Researcher: The target is a DUF551 domain-containing protein from Alphaproteobacteria: MDRYPIATAPKDGLAIIVSHPDVGAFVMCWNPTATNHLFAPGQTGMWEAPDRSMTWKEGEDGPTEWSHLPA

The starting binder is a nanobody: EVQLVESGGGLVQPGGSLTLSCAASGSGFRSLDFAWYRQAPGKKRELVAEIQSGGSTVYMDSVKGRFTISRDNAKNSVYLQMNSLRAEDTAVYYCAATEDFDWGMSRFHWGQGTLVTVSS

Computed backbone of the complex, before any changes:
Amino acid sequence: MDRYPIATAPKDGLAIIVSHPDVGAFVMCWNPTATNHLFAPGQTGMWEAPDRSMTWKEGEDGPTEWSHLPA
Amino acid sequence: EVQLVESGGGLVQPGGSLTLSCAASGSGFRSLDFAWYRQAPGKKRELVAEIQSGGSTVYMDSVKGRFTISRDNAKNSVYLQMNSLRAEDTAVYYCAATEDFDWGMSRFHWGQGTLVTVSS
Repeated sequence: MDRYPIATAPKDGLAIIVSHPDVGAFVMCWNPTATNHLFAPGQTGMWEAPDRSMTWKEGEDGPTEWSHLPA
Repeated sequence: EVQLVESGGGLVQPGGSLTLSCAASGSGFRSLDFAWYRQAPGKKRELVAEIQSGGSTVYMDSVKGRFTISRDNAKNSVYLQMNSLRAEDTAVYYCAATEDFDWGMSRFHWGQGTLVTVSS
């Protein structure tokens, strides 16, 4: 499975695997209207689990790589 | 685990008022941030108002001055007072609770939703 820099990740709602080597890998899609006032003030858009149960902000603590879901 | 139950939705005329309630069960109410979201047919779910555990509030621009979010830690409840309602406020309203973790990750707990219809 090829891994790509997070900066190249699709932000069209496609479910992908996003990861950080110190955190792990999660299936998420880009939600362009998601916010987290406390930990990402002023940021609109976050990675979000398909069931909307979790978000992961972009930035220094966010995912660093992505890959396609396995077929 | 936190469970959320919304109530108070219904049919109301433009210019009317409605109070939504969100009863939380489970542990940790005082430490959670709460929000109301809404989703109109064919539209994305959008944040309406948020209240932090410390009491600070945020509102979307279109509801400022008309809606008020509040919390009652003794009753484990969150409220949305909606005044001067407009047809564009018609939506299913969801209560949400958020937990924030290290590494910029957050968990969301969602209620089932309560329908608000603003129509003459």

Where do they meet?

Modeller: The nanobody's CDR3 runs along target residues Ser53 to Lys57, pairing backbone to backbone and reaching Val23, Phe26, Asn36 and Phe39. CDR2 rests on the target's His37 and Leu38. Numbering is sequential along each chain, with no antibody scheme. All structures and binding effects here are predictions, not measurements, and may be mistaken.

Researcher: What does Gly104Leu do? That glycine shares a backbone hydrogen bond with target Lys57.

Modeller: Computed binding goes down. The mutant has no reliable pose, perhaps because this spot needs glycine's small size or flexibility.

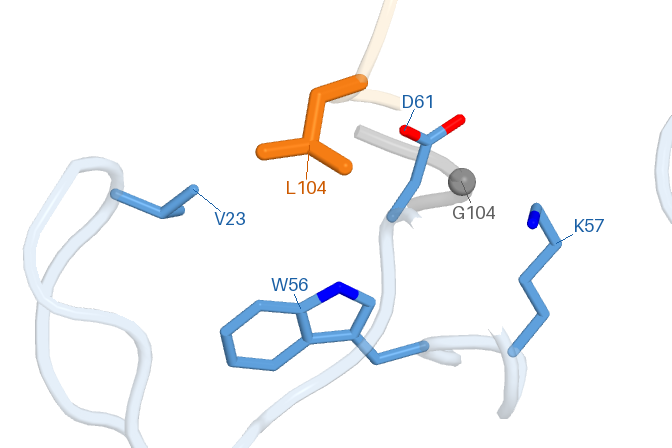
Gly104Leu overlaid on the earlier pose near Trp56 and Lys57, with the old side chain gray, the new one orange and target residues blue. Throughout, dashed lines are the polar contacts of just the one model drawn; some don't hold up in repeat predictions, and the text doesn't count them.

Researcher: And Arg107Pro, where the arginine grazes target Ser53 and Met54?

Modeller: It lowers computed binding and leaves the placement uncertain. Proline probably distorts the stretch of CDR3 that pairs with the target.

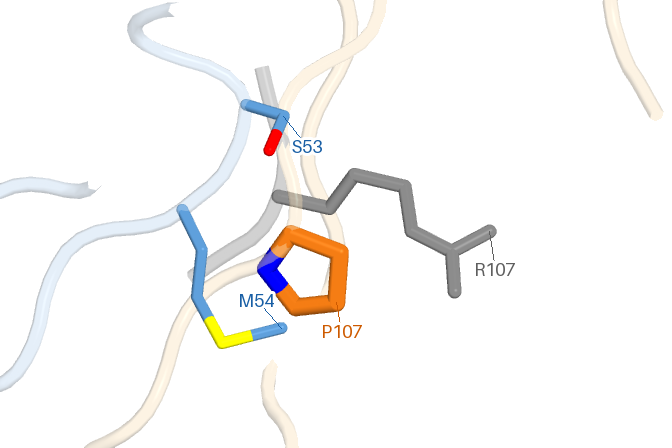
Arg107Pro beside target Ser53 and Met54.

Researcher: Ser106Pro? The serine hydrogen-bonds to target Asn36 and pairs with the backbone of Thr55.

Modeller: Computed binding drops, with no dependable pose. Proline has neither a hydroxyl nor a backbone NH, so both interactions could suffer.

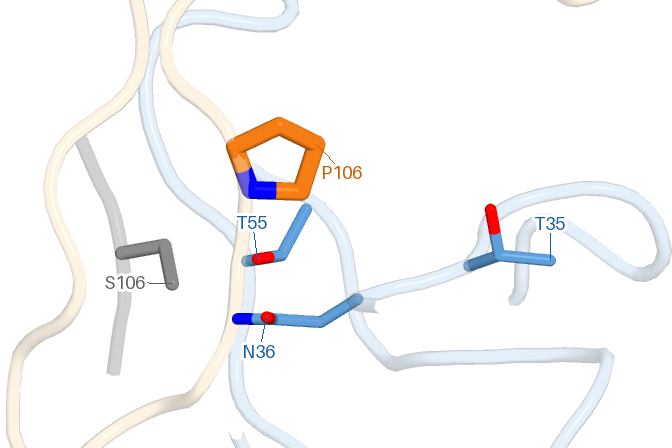
Ser106Pro overlaid on the earlier pose near target Asn36 and Thr55.

Researcher: What about Val58Phe/Asp100Asn? The valine lies against target His37, the aspartate against Phe39.

Modeller: Computed binding goes up, making this the running best. Phe58 covers target Leu38 as well as His37, while Asn100 keeps Phe39 and adds a hydrogen bond to target Asn36. Either substitution could be responsible.

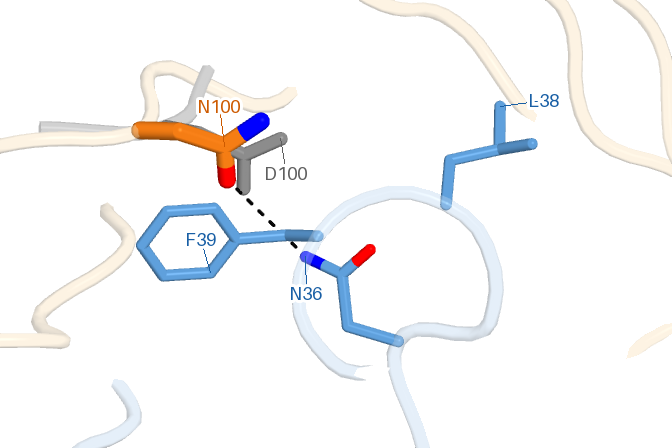
Asp100Asn with target Asn36, Leu38 and Phe39.

Researcher: Phe108Trp? The phenylalanine touches target Ser53 and Thr55, and its backbone pairs with Ser53.

Modeller: That raises computed binding and is carried forward. Trp108 keeps those contacts, reaches target Met54 and hydrogen-bonds to Thr55; binder Arg107 also settles against Met54. The indole likely helps by offering both a broader surface and a hydrogen-bond donor.

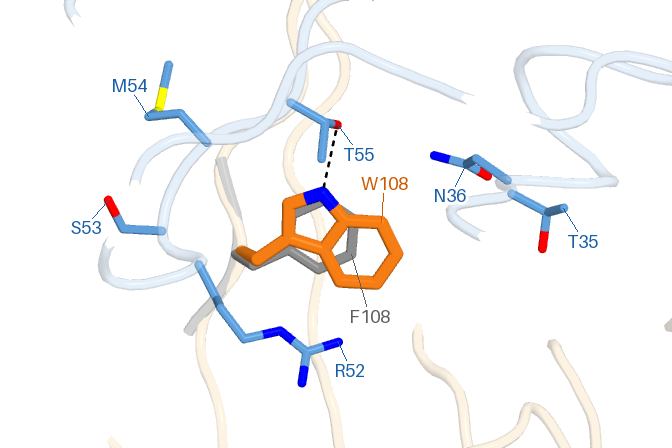
Phe108Trp with target Ser53, Met54 and Thr55.

Researcher: Take Glu50Gln/Phe101Met/Trp103Arg/Trp108Phe. Glu50 bonds to the backbone of target His37 and Leu38, Phe101 grazes target Phe39, Trp103 meets target Val23 and Trp56, and Trp108 spans target Ser53 to Thr55.

Modeller: Computed binding falls. Arg103 gains a salt bridge to target Asp22, Gln50 a hydrogen bond to target Asn36 and Met101 contact with target Met54. But Phe108 gives up the indole's extra contacts, and binder Asn100 loses its hydrogen bond. Those losses may outweigh the gains, consistent with the earlier comparison at 108.

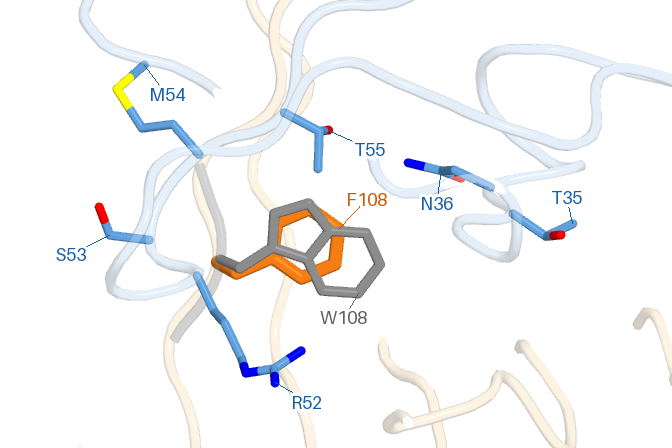
Trp108Phe with target Ser53, Met54 and Thr55.

Researcher: Gln52Phe/Asn100Val/Gly104Glu/Trp108Tyr? On the target, the old residues contact Leu38, Asn36 and Phe39, Lys57, and Ser53 to Thr55, respectively.

Modeller: Computed binding goes down sharply, and no trustworthy pose emerges. Losing Gly104 is a plausible cause, given the leucine result, though the other substitutions may contribute.

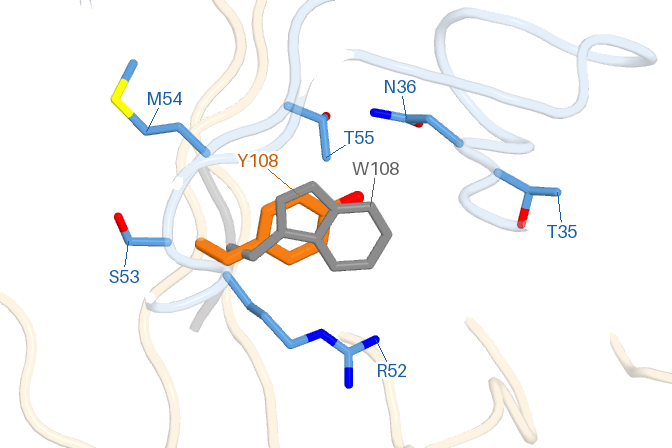
Trp108Tyr with target Asn36, Ser53 and Thr55.

Researcher: How does Thr57Ile/Phe58Tyr/Phe101Arg/Met105Leu fare? Thr57 and Phe101 skim target Leu38 and Phe39, Phe58 covers target His37 and Leu38, and Met105 sits against target Phe26, Met54 and Trp56.

Modeller: Computed binding is lower. Leu105 keeps methionine's partners and Arg101 stays peripheral, but Ile57 and Tyr58 lose target Leu38, and binder Glu50 lets go of His37. A looser hold on that target loop may be the cost, despite added contacts from binder Trp103.

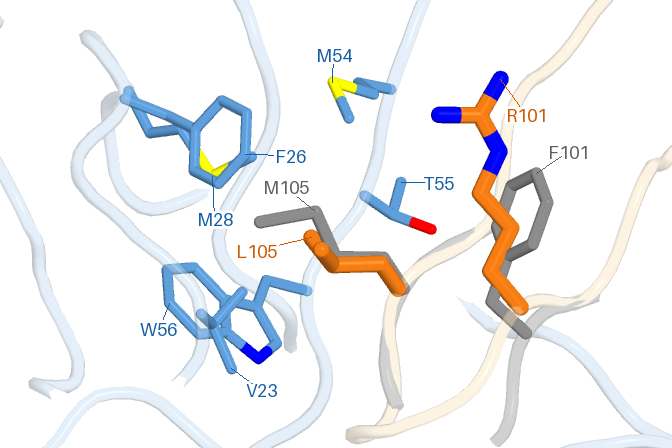
Met105Leu and Phe101Arg with target Phe26, Met54 and Trp56.

Researcher: Trp103Tyr? The tryptophan touches target Val23, with a backbone hydrogen bond to Trp56.

Modeller: Computed binding is about level, so the running best keeps tryptophan. Tyr103 retains both interactions and adds target His20, Asp22 and Asp61. Touching more residues need not mean stronger predicted binding.

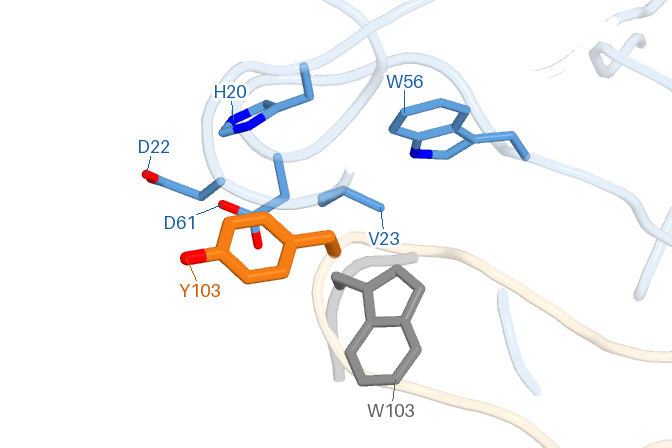
Trp103Tyr among target His20, Asp22, Val23 and Asp61.

Researcher: And Arg107Leu, with the arginine now resting on target Met54?

Modeller: Computed binding rises, and Leu107 joins the running best. Its partner is still Met54, so the contacts alone do not explain the gain. A compact nonpolar side chain may suit that methionine better than a long charged one.

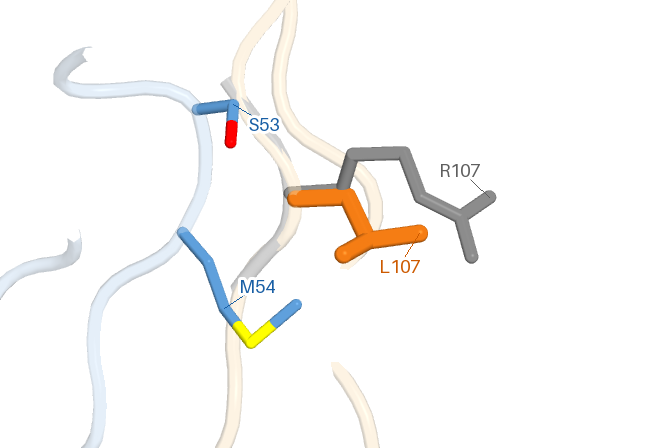
Arg107Leu beside target Ser53 and Met54.

Researcher: Ser56Arg/Thr57Asp/Phe101Leu/Gly104Asp? Ser56 and Thr57 brush target Leu38, Phe101 brushes target Phe39, and Gly104 pairs with target Lys57.

Modeller: There is a large fall in computed binding, and the mutant cannot be placed reliably. The glycine substitution is again the likeliest cause, although this mutant does not isolate it.

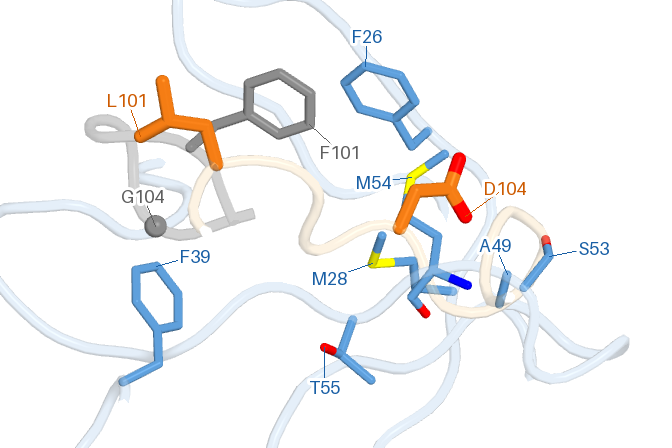
Gly104Asp and Phe101Leu overlaid on the earlier pose, with target Phe26, Phe39 and Met54.

Researcher: What does Trp103Tyr do with Leu107 present? The tryptophan still meets target Val23 and Trp56.

Modeller: Computed binding hardly moves, and the substitution is not kept. Tyrosine again reaches target His20, Asp22 and Asp61, and binder Trp110 now leans on target Arg52. The two aromatics seem roughly interchangeable at 103.

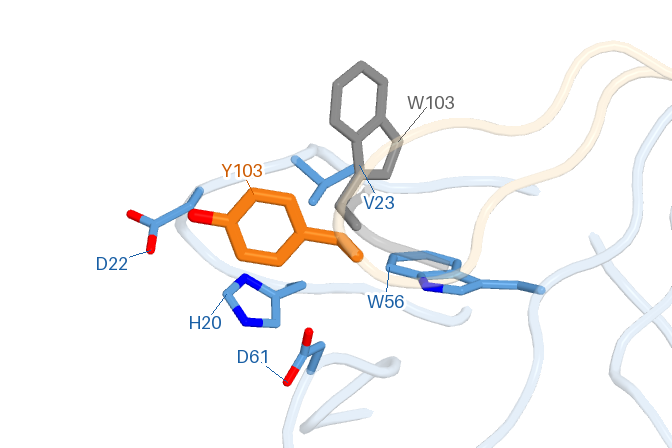
Trp103Tyr with target His20, Val23, Trp56 and Asp61.

Researcher: Consider Gln52Ser/Thr98Ile/Trp103Tyr/Met105Leu. Gln52 touches target Leu38 and bonds to its backbone, Thr98 grazes target Asn36, Trp103 meets target Val23 and Trp56, and Met105 lies on target Phe26, Met54 and Trp56.

Modeller: Computed binding goes up by a wide margin, and all four enter the running best. Ser52 still touches Leu38 without the hydrogen bond, Ile98 remains marginal, Tyr103 spreads out as before, and Leu105 keeps the same partners. Binder Trp108 also gains target Asn36. These contacts do not account for so large a gain, and no single substitution can take the credit; tyrosine alone was neutral.

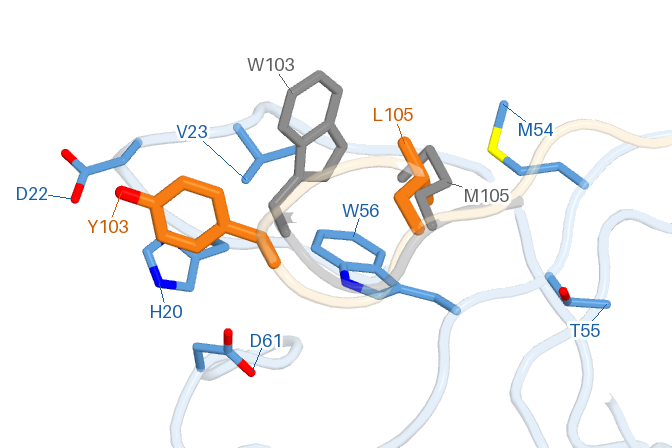
Met105Leu and Trp103Tyr with target His20, Val23, Met54 and Trp56.

Researcher: Gly54Ser/Phe58Tyr/Asp102Ser/Leu107Ser? Binder Gly54 and Asp102 have no lasting target contact, Phe58 covers target His37 and Leu38, and Leu107 touches target Met54.

Modeller: Computed binding stays much the same, so the running best stands. Ser54 and Ser102 find no steady partner, Tyr58 keeps both of phenylalanine's this time, and Ser107 only skims the target. Leucine may be dispensable here, or the effects may offset each other.

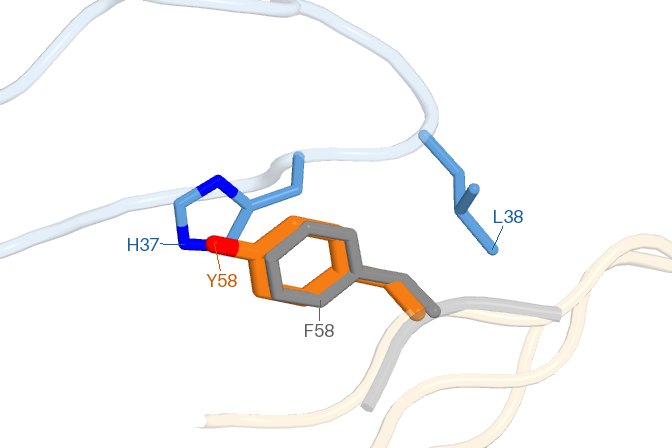
Phe58Tyr beside target His37 and Leu38.

Researcher: What about Gly104Asp alone, at the backbone link to target Lys57?

Modeller: Computed binding drops steeply, with no credible pose. This substitution is enough by itself for a large loss. As with leucine, a side chain probably crowds or strains the pairing, and a negative charge near the target's aspartates may add to the penalty.

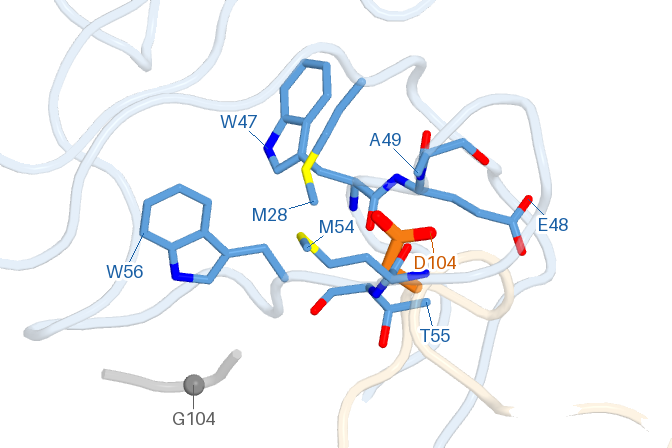
Gly104Asp overlaid on the earlier pose, with target Met54, Thr55 and Trp56.

Researcher: And Ser106Asn? The serine still bonds to target Asn36 and the Thr55 backbone.

Modeller: It sends computed binding far down. Asn106 keeps the backbone bond and touches target Phe39, but loses Asn36. Binder Asn100 is parted from both Asn36 and Phe39, and Trp108 from Asn36. The larger side chain seems to displace its neighbours in a tight polar cluster.

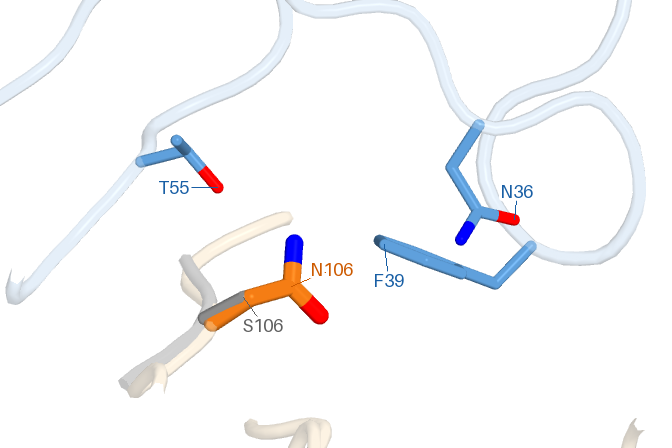
Ser106Asn with target Asn36, Phe39 and Thr55.

Researcher: Which design ranks highest overall?

Modeller: The one carrying Gln52Ser/Val58Phe/Thr98Ile/Asp100Asn/Trp103Tyr/Met105Leu/Arg107Leu/Phe108Trp. Its computed binding is far above the start's, and its interface is confidently predicted. Its sequence is: EVQLVESGGGLVQPGGSLTLSCAASGSGFRSLDFAWYRQAPGKKRELVAEISSGGSTFYMDSVKGRFTISRDNAKNSVYLQMNSLRAEDTAVYYCAAIENFDYGLSLWHWGQGTLVTVSS

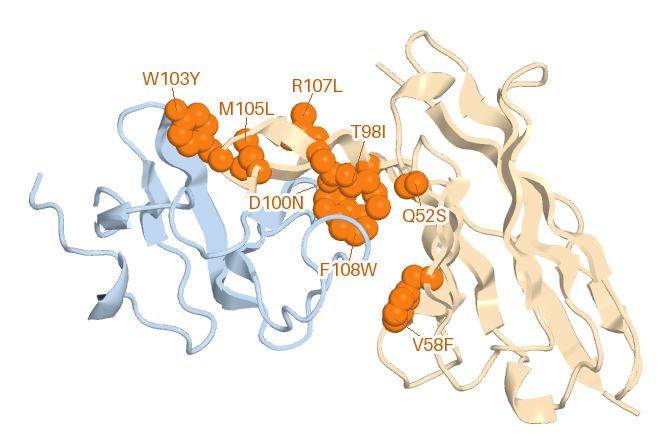
The whole final complex, with the target pale blue, the binder pale orange and side chains that differ from the start as orange spheres.

Researcher: So what does this target want from a binder?

Modeller: The predictions favor a CDR3 whose backbone at 104, 106 and 108 pairs with target Lys57, Thr55 and Ser53. That means glycine at 104, a small serine at 106 bonding to target Asn36 alongside binder Asn100, and tryptophan at 108 for packing and a hydrogen bond.

Around that core, they favor an aromatic at 103 against target Val23, leucine or methionine at 105 on the target's hydrophobic Phe26, Met54 and Trp56 patch, and leucine over arginine at 107. In CDR2, the best design holds target His37 and Leu38 with Glu50, Ser52 and an aromatic at 58, though none of these is tested alone.

They argue against proline at 106 or 107, a bulkier amide at 106, and replacing Gly104, especially with an acidic residue.